Side-chain replacements in a nanobody designed against nitrite reductase

The target is nitrite reductase from Lampropedia cohaerens.

Target sequence: MHTVAPDPGTASAGWQPICPLAEIWLNTGVCALVQGRQIAIFHLPDGRLFAIDNYDPKSCANVLSRGILGDIAGEPVVASPIYKQHYQLRTGTCMEDEAITLRTYTVEVRDGVVWINV

Starting nanobody, numbered sequentially along the chain: QVQLQESGGGLVQAGGSLRLSCAASGRTSSTFMMGWFRKAPGKEREFVAAITWNSGIIYYADSVKGRFAFSRDNAKNTVYLQMNSLKPEDTAVYYCVATLLRIQSGGQREFQPYWGQGTQVTVSS

Here is the predicted structure of the unmutated complex.
Amino acid sequence: MHTVAPDPGTASAGWQPICPLAEIWLNTGVCALVQGRQIAIFHLPDGRLFAIDNYDPKSCANVLSRGILGDIAGEPVVASPIYKQHYQLRTGTCMEDEAITLRTYTVEVRDGVVWINV
Amino acid sequence: QVQLQESGGGLVQAGGSLRLSCAASGRTSSTFMMGWFRKAPGKEREFVAAITWNSGIIYYADSVKGRFAFSRDNAKNTVYLQMNSLKPEDTAVYYCVATLLRIQSGGQREFQPYWGQGTQVTVSS
Repeated sequence: MHTVAPDPGTASAGWQPICPLAEIWLNTGVCALVQGRQIAIFHLPDGRLFAIDNYDPKSCANVLSRGILGDIAGEPVVASPIYKQHYQLRTGTCMEDEAITLRTYTVEVRDGVVWINV
Repeated sequence: QVQLQESGGGLVQAGGSLRLSCAASGRTSSTFMMGWFRKAPGKEREFVAAITWNSGIIYYADSVKGRFAFSRDNAKNTVYLQMNSLKPEDTAVYYCVATLLRIQSGGQREFQPYWGQGTQVTVSS
């Protein structure tokens, strides 16, 4: 299921808690399934967190959380593990094909827990 | 896949105690974390306490440390929150949350949170 309406009896749209920060090691990613969306969450070596859609339109697969983190010209990026194209983590834009832009999500840490705004 | 049933909320005077329970049912074998979040009127939901299931590590928000005690019963897939020395500021709807972890193809770690319906805790002054 790709899109799910908010559960009227539990969580609503907005901020969703995912996991403790300690579960997302530096220089790695995990994904979250929230309201039918798979969201990749990355913990950069400098401590910043970013979240983008986990779906890679180029490979038609939910794989971006397994991508390789990097920096191109001062912009944090993730390289797709399948075809190696680079998505800017701040904007979701594919650097090799600017017609492709992934949804990005705001990320916060509250009391050691990672939250994303969906 | 997972259903959560909270109980134990109610009205209590400041300084009193309540014990919340949350029973998980359904496909619980992938449970990574269970815990409690709360929502007070006019405020965003905030973390209260949780346990990472396999490691047994318990986390508390600073505002509840020393007053709330988290425990679990693995055989019943149930967690408990003993709330002592309650303050009016603890008034909120308390939600049980369970986060499942699945290992997807390629080793990808996927977290999926599930929420209970919530139970009202009201602390009168």

The structures and outcomes here are all computational predictions, with no assay behind them.

The first mutant is E110L, in CDR3. Glu110 lies against the target's Cys31 and Leu33 and hydrogen-bonds to its Gln38. The mutant scores above the starting design and becomes the parent. Leucine gives up the hydrogen bond but touches all three residues and adds Ala32, so this largely nonpolar patch probably suits a hydrocarbon better than a carboxylate.

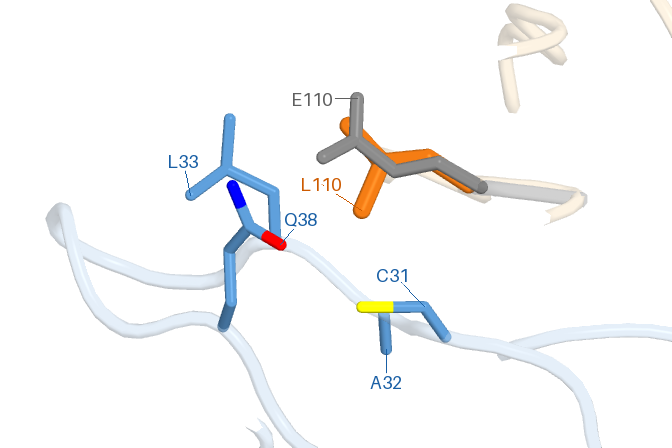
E110L beside the target's Cys31, Ala32, Leu33 and Gln38, with the old side chain gray, the new one orange and target residues blue. Dashes in these pictures mark polar contacts in a single prediction; the description keeps to bonds found in a majority of the models.

T52G trims a CDR2 threonine that rests on the target's Pro20. It underperforms the parent in silico. Glycine makes no consistent target contact, and the lost packing or a looser loop could account for the drop.

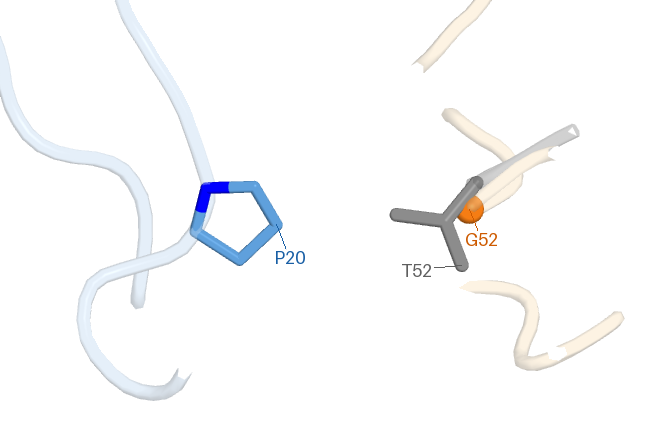
T52G with the target's Pro20.

R109G removes a CDR3 arginine that forms a salt bridge with the target's Glu23, hydrogen-bonds to that residue's backbone, touches Val30 and pairs backbone to backbone with Cys31. The result scores far below the parent. Glycine only grazes Cys31, and the neighboring binder residue Gln108 loses two hydrogen bonds, suggesting that arginine also steadies the loop.

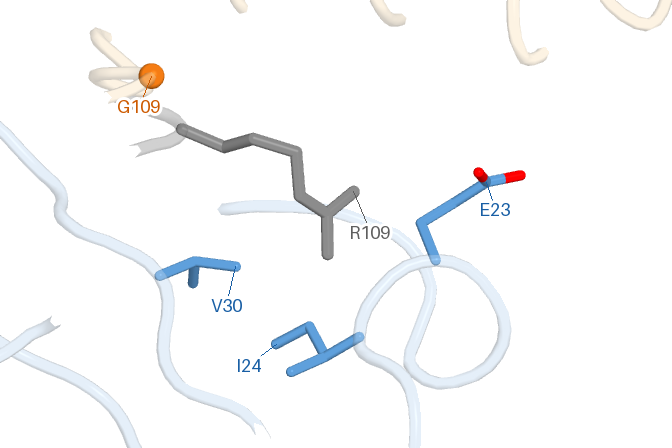
R109G with the target's Glu23, Ile24 and Val30.

T99G changes a CDR3 residue that just brushes the target's Pro17 and Ile18. In silico it underperforms by a wide margin, and no reliable binding pose emerges. Such light contacts don't explain that; threonine may support the loop's shape.

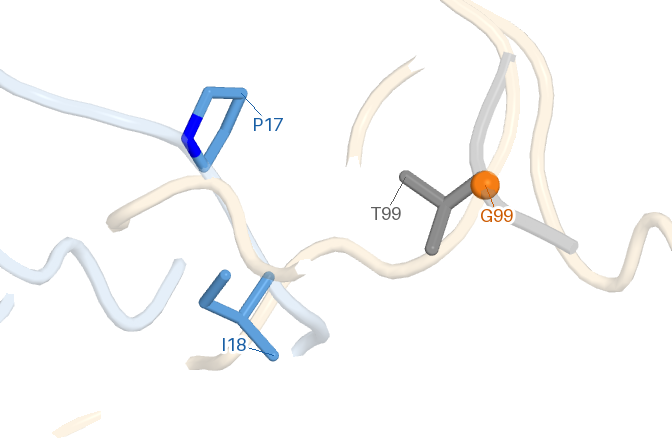
T99G laid onto the parent's pose, with the target's Pro17 and Ile18.

R109T/L110D replaces both the arginine bridging to the target's Glu23 and the leucine covering its Cys31-to-Leu33 stretch. This mutant scores far below the parent, with its placement left uncertain. Losing the ion pair and putting a charge on a nonpolar patch could each contribute.

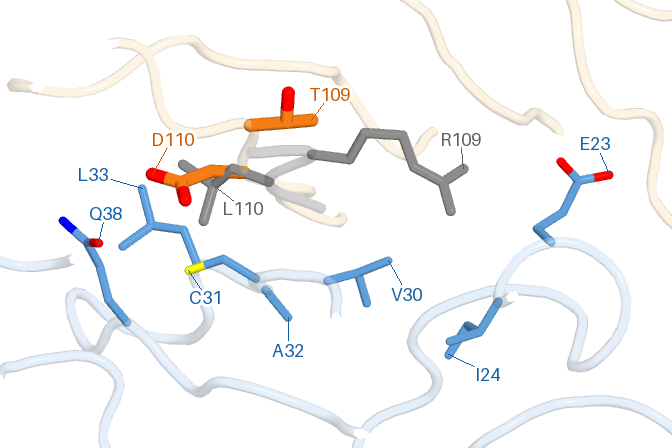
R109T/L110D with the target's Glu23, Val30, Cys31, Leu33 and Gln38.

F111T alters a CDR3 phenylalanine whose ring sits against the target's Ile18, Cys19 and Val30 while its backbone hydrogen-bonds to Cys31 and Leu33. It underperforms heavily in silico. Threonine keeps the backbone bonds but none of that packing, and the binder's Arg109 loses its salt bridge. Backbone pairing alone is apparently not enough.

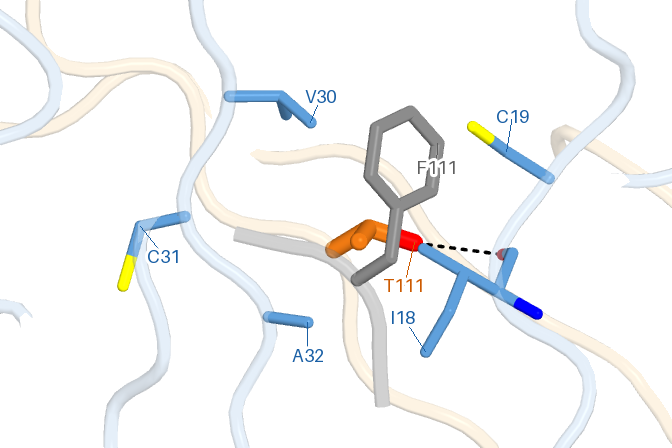
F111T with the target's Ile18, Cys19, Val30 and Cys31.

F111I puts isoleucine in place of the same ring, against the target's Ile18, Cys19 and Val30. It scores below the parent, though by less than F111T. Isoleucine keeps those contacts and the backbone bonds, yet on the binder Arg109 again loses its salt bridge and Leu110 loses some packing. The larger, flat ring likely positions its neighbors better.

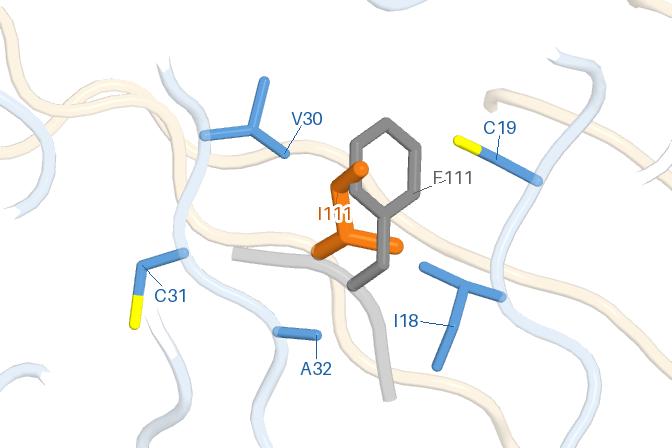
F111I with the target's Ile18, Cys19, Val30 and Cys31.

M33L/R109S changes a CDR1 methionine on the target's Pro20 along with the arginine paired with Glu23. The parent far outperforms it in silico. Leucine still touches Pro20, whereas serine keeps only the backbone bond to Cys31. Given R109G, the missing arginine is the likelier cause, although M33L is not tested alone.

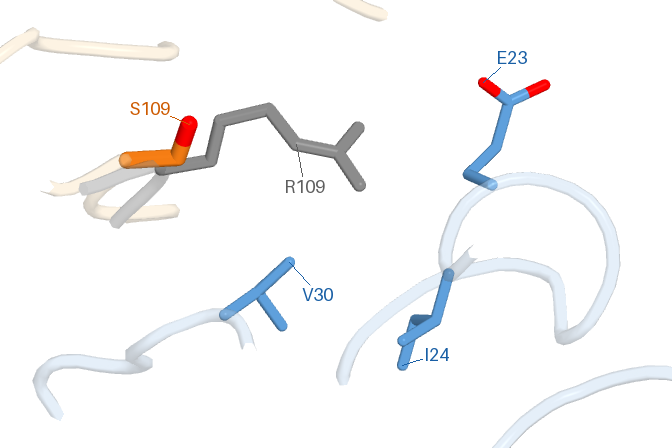
R109S with the target's Glu23, Ile24 and Val30.

Y59W/L110M replaces a CDR2 tyrosine on the target's Pro20 and the leucine on its Cys31, Ala32, Leu33 and Gln38. The pair outperforms the parent in silico, and both replacements are carried forward. Tryptophan keeps Pro20, reaches Val113 and hydrogen-bonds to the backbone of Asp111, while methionine keeps leucine's contacts except Ala32. The indole's greater reach is a plausible reason, but the two effects can't be separated.

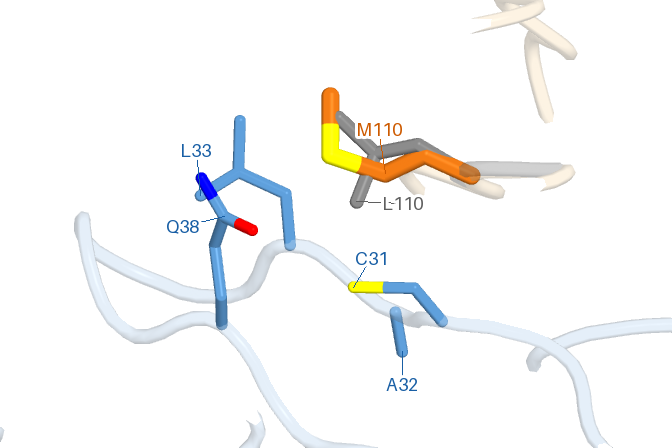
L110M with the target's Cys31, Ala32, Leu33 and Gln38.

Q108D/F111H changes two CDR3 residues. Gln108 hydrogen-bonds to the target's Asn54, Ser65 and Asn62 backbone and leans on Arg66, while Phe111 covers Ile18, Cys19 and Val30. The mutant scores far below the parent and has no dependable pose. Aspartate may be too short for those hydrogen bonds and histidine too polar for the patch, and either could be responsible.

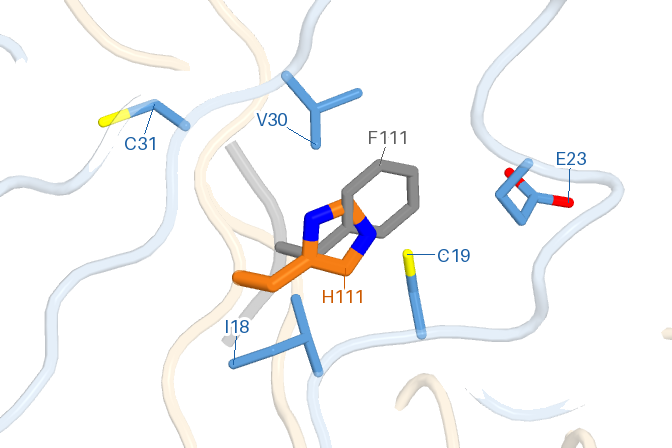
F111H with the target's Ile18, Cys19, Glu23, Val30 and Cys31.

F32N swaps a CDR1 ring lying against the target's Pro20 and Glu23 for a small amide. Scoring above the parent, it takes over that role. Asparagine lets go of Pro20 but hydrogen-bonds to Glu23, and the binder's Met33, Thr99 and Phe111 each gain a contact. A neutral hydrogen-bond donor probably suits that carboxylate better than a phenyl ring does.

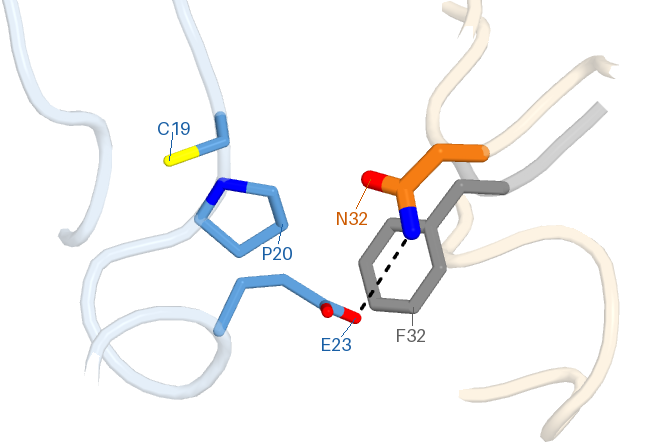
F32N with the target's Cys19, Pro20 and Glu23.

T52E/P113G replaces the CDR2 threonine, now only skimming the target's Pro20 and Glu23, and a CDR3 proline seated on its Ile18 and Val34. This combination badly underperforms in silico. Glutamate brings negative charge close to Glu23, and glycine makes no lasting contact. Repulsion, lost packing and a floppier CDR3 may all contribute.

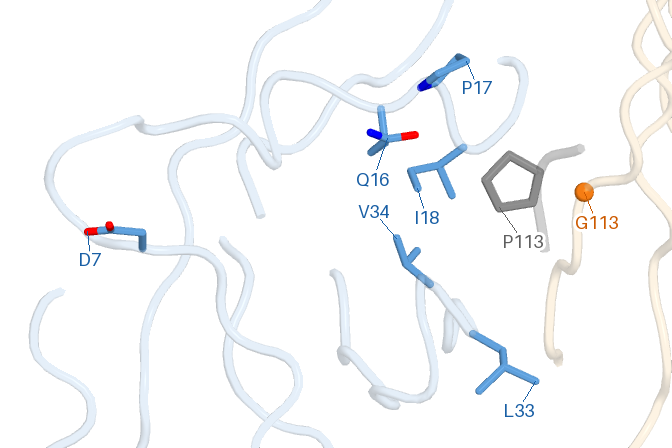
P113G with the target's Pro17, Ile18, Leu33 and Val34.

Q108L/Y114W, both in CDR3, replaces the glutamine hydrogen-bonded to the target's Asn54 and Ser65 and a tyrosine with no regular target contact. The mutant falls far below the parent, with no convincing pose. Leucine cannot make those side-chain hydrogen bonds, but the bulkier tryptophan might also disturb the loop.

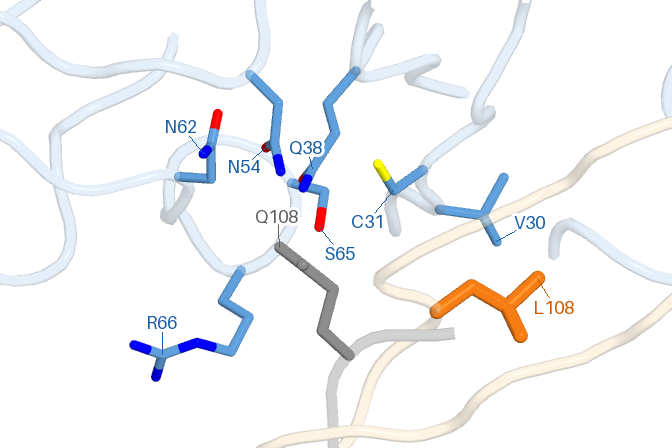
Q108L laid onto the parent's pose, with the target's Cys31, Asn54, Ser65 and Arg66.

Q108E gives a negative charge to the same position, where glutamine bonds to the target's Asn54 and Ser65 and packs against Cys31, Ser65 and Arg66. It scores about level with the parent, which stays in place. Glutamate retains both hydrogen bonds and touches Cys31 and Arg66 without forming a salt bridge. Length and hydrogen bonding seem to matter more here than charge.

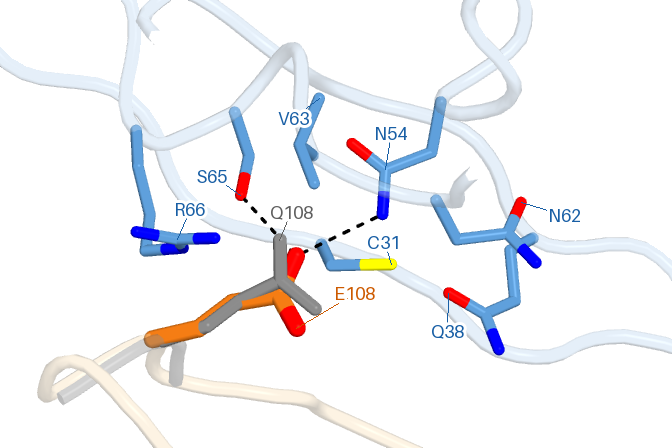
Q108E with the target's Cys31, Asn54, Ser65 and Arg66.

N54S changes the binder's own Asn54, a CDR2 residue with no persistent target contact. Its performance in silico is essentially unchanged, and the parent is kept. Serine makes no steady contact either, as expected for a position outside the interface.

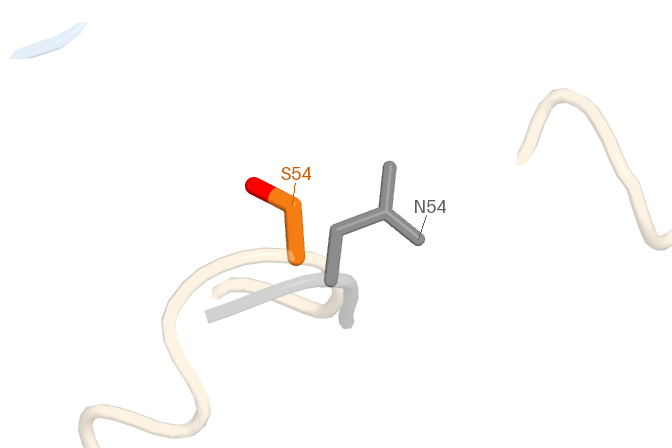
N54S, with no target residue close enough to be drawn.

N32K/M110S replaces the asparagine bonded to the target's Glu23 and the methionine on its Cys31, Leu33 and Gln38. It scores far below the parent. Lysine forms a salt bridge with Glu23, but serine hardly reaches Cys31, and the pose shifts, costing the framework residues Phe37 and Phe47 some of their contacts. Lost packing at 110 is a likely cause, though lysine may share in it.

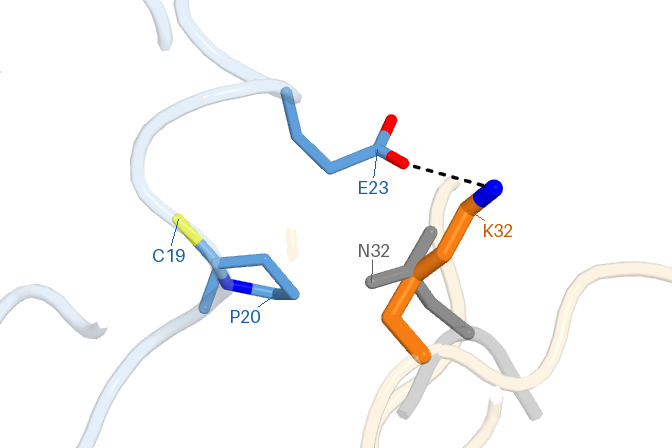
N32K with the target's Cys19, Pro20 and Glu23.

The best design overall is F32N/Y59W/E110M relative to the start. It scores far above the starting nanobody, and its interface is predicted with confidence.

Final sequence: QVQLQESGGGLVQAGGSLRLSCAASGRTSSTNMMGWFRKAPGKEREFVAAITWNSGIIWYADSVKGRFAFSRDNAKNTVYLQMNSLKPEDTAVYYCVATLLRIQSGGQRMFQPYWGQGTQVTVSS

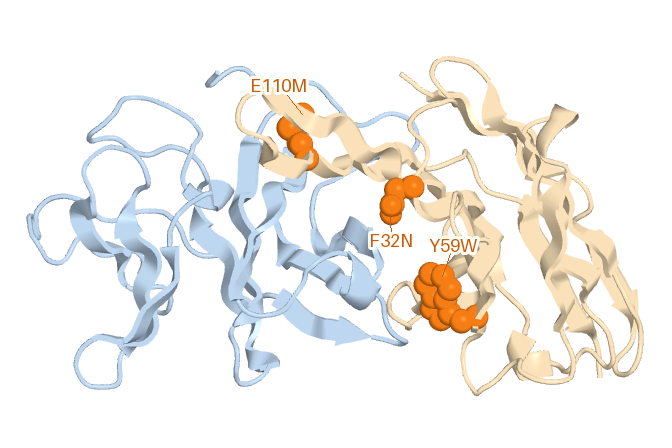
The whole final complex, with the target pale blue, the binder pale orange and the side chains that differ from the start as orange spheres.

For this target, the predictions favor a CDR3 that pairs its backbone with the target's Cys31-to-Leu33 strand and covers the nonpolar surface around it. That means phenylalanine at binder position 111, over the target's Ile18, Cys19 and Val30, and leucine or methionine at 110. On the polar side, they favor Arg109 and Asn32 facing the target's Glu23, and glutamine or glutamate at 108 reaching its Asn54 and Ser65.

The best model also has the binder's Trp59 spanning the target's Pro20 and Val113, and its Pro113 on Ile18 and Val34, although both positions change only in double mutants. The binder's framework, never varied, contributes Phe37 and Trp115 on the target's Pro17, Phe47 on its Val113, and a salt bridge from Glu44 to its Arg110.

The predictions argue against glycine at binder positions 52, 99 and 109, and against giving up the ring at 111. With less certainty, since the evidence comes from paired replacements, they also disfavor small polar residues at 110, aspartate or leucine at 108, and added negative charge beside the target's Glu23.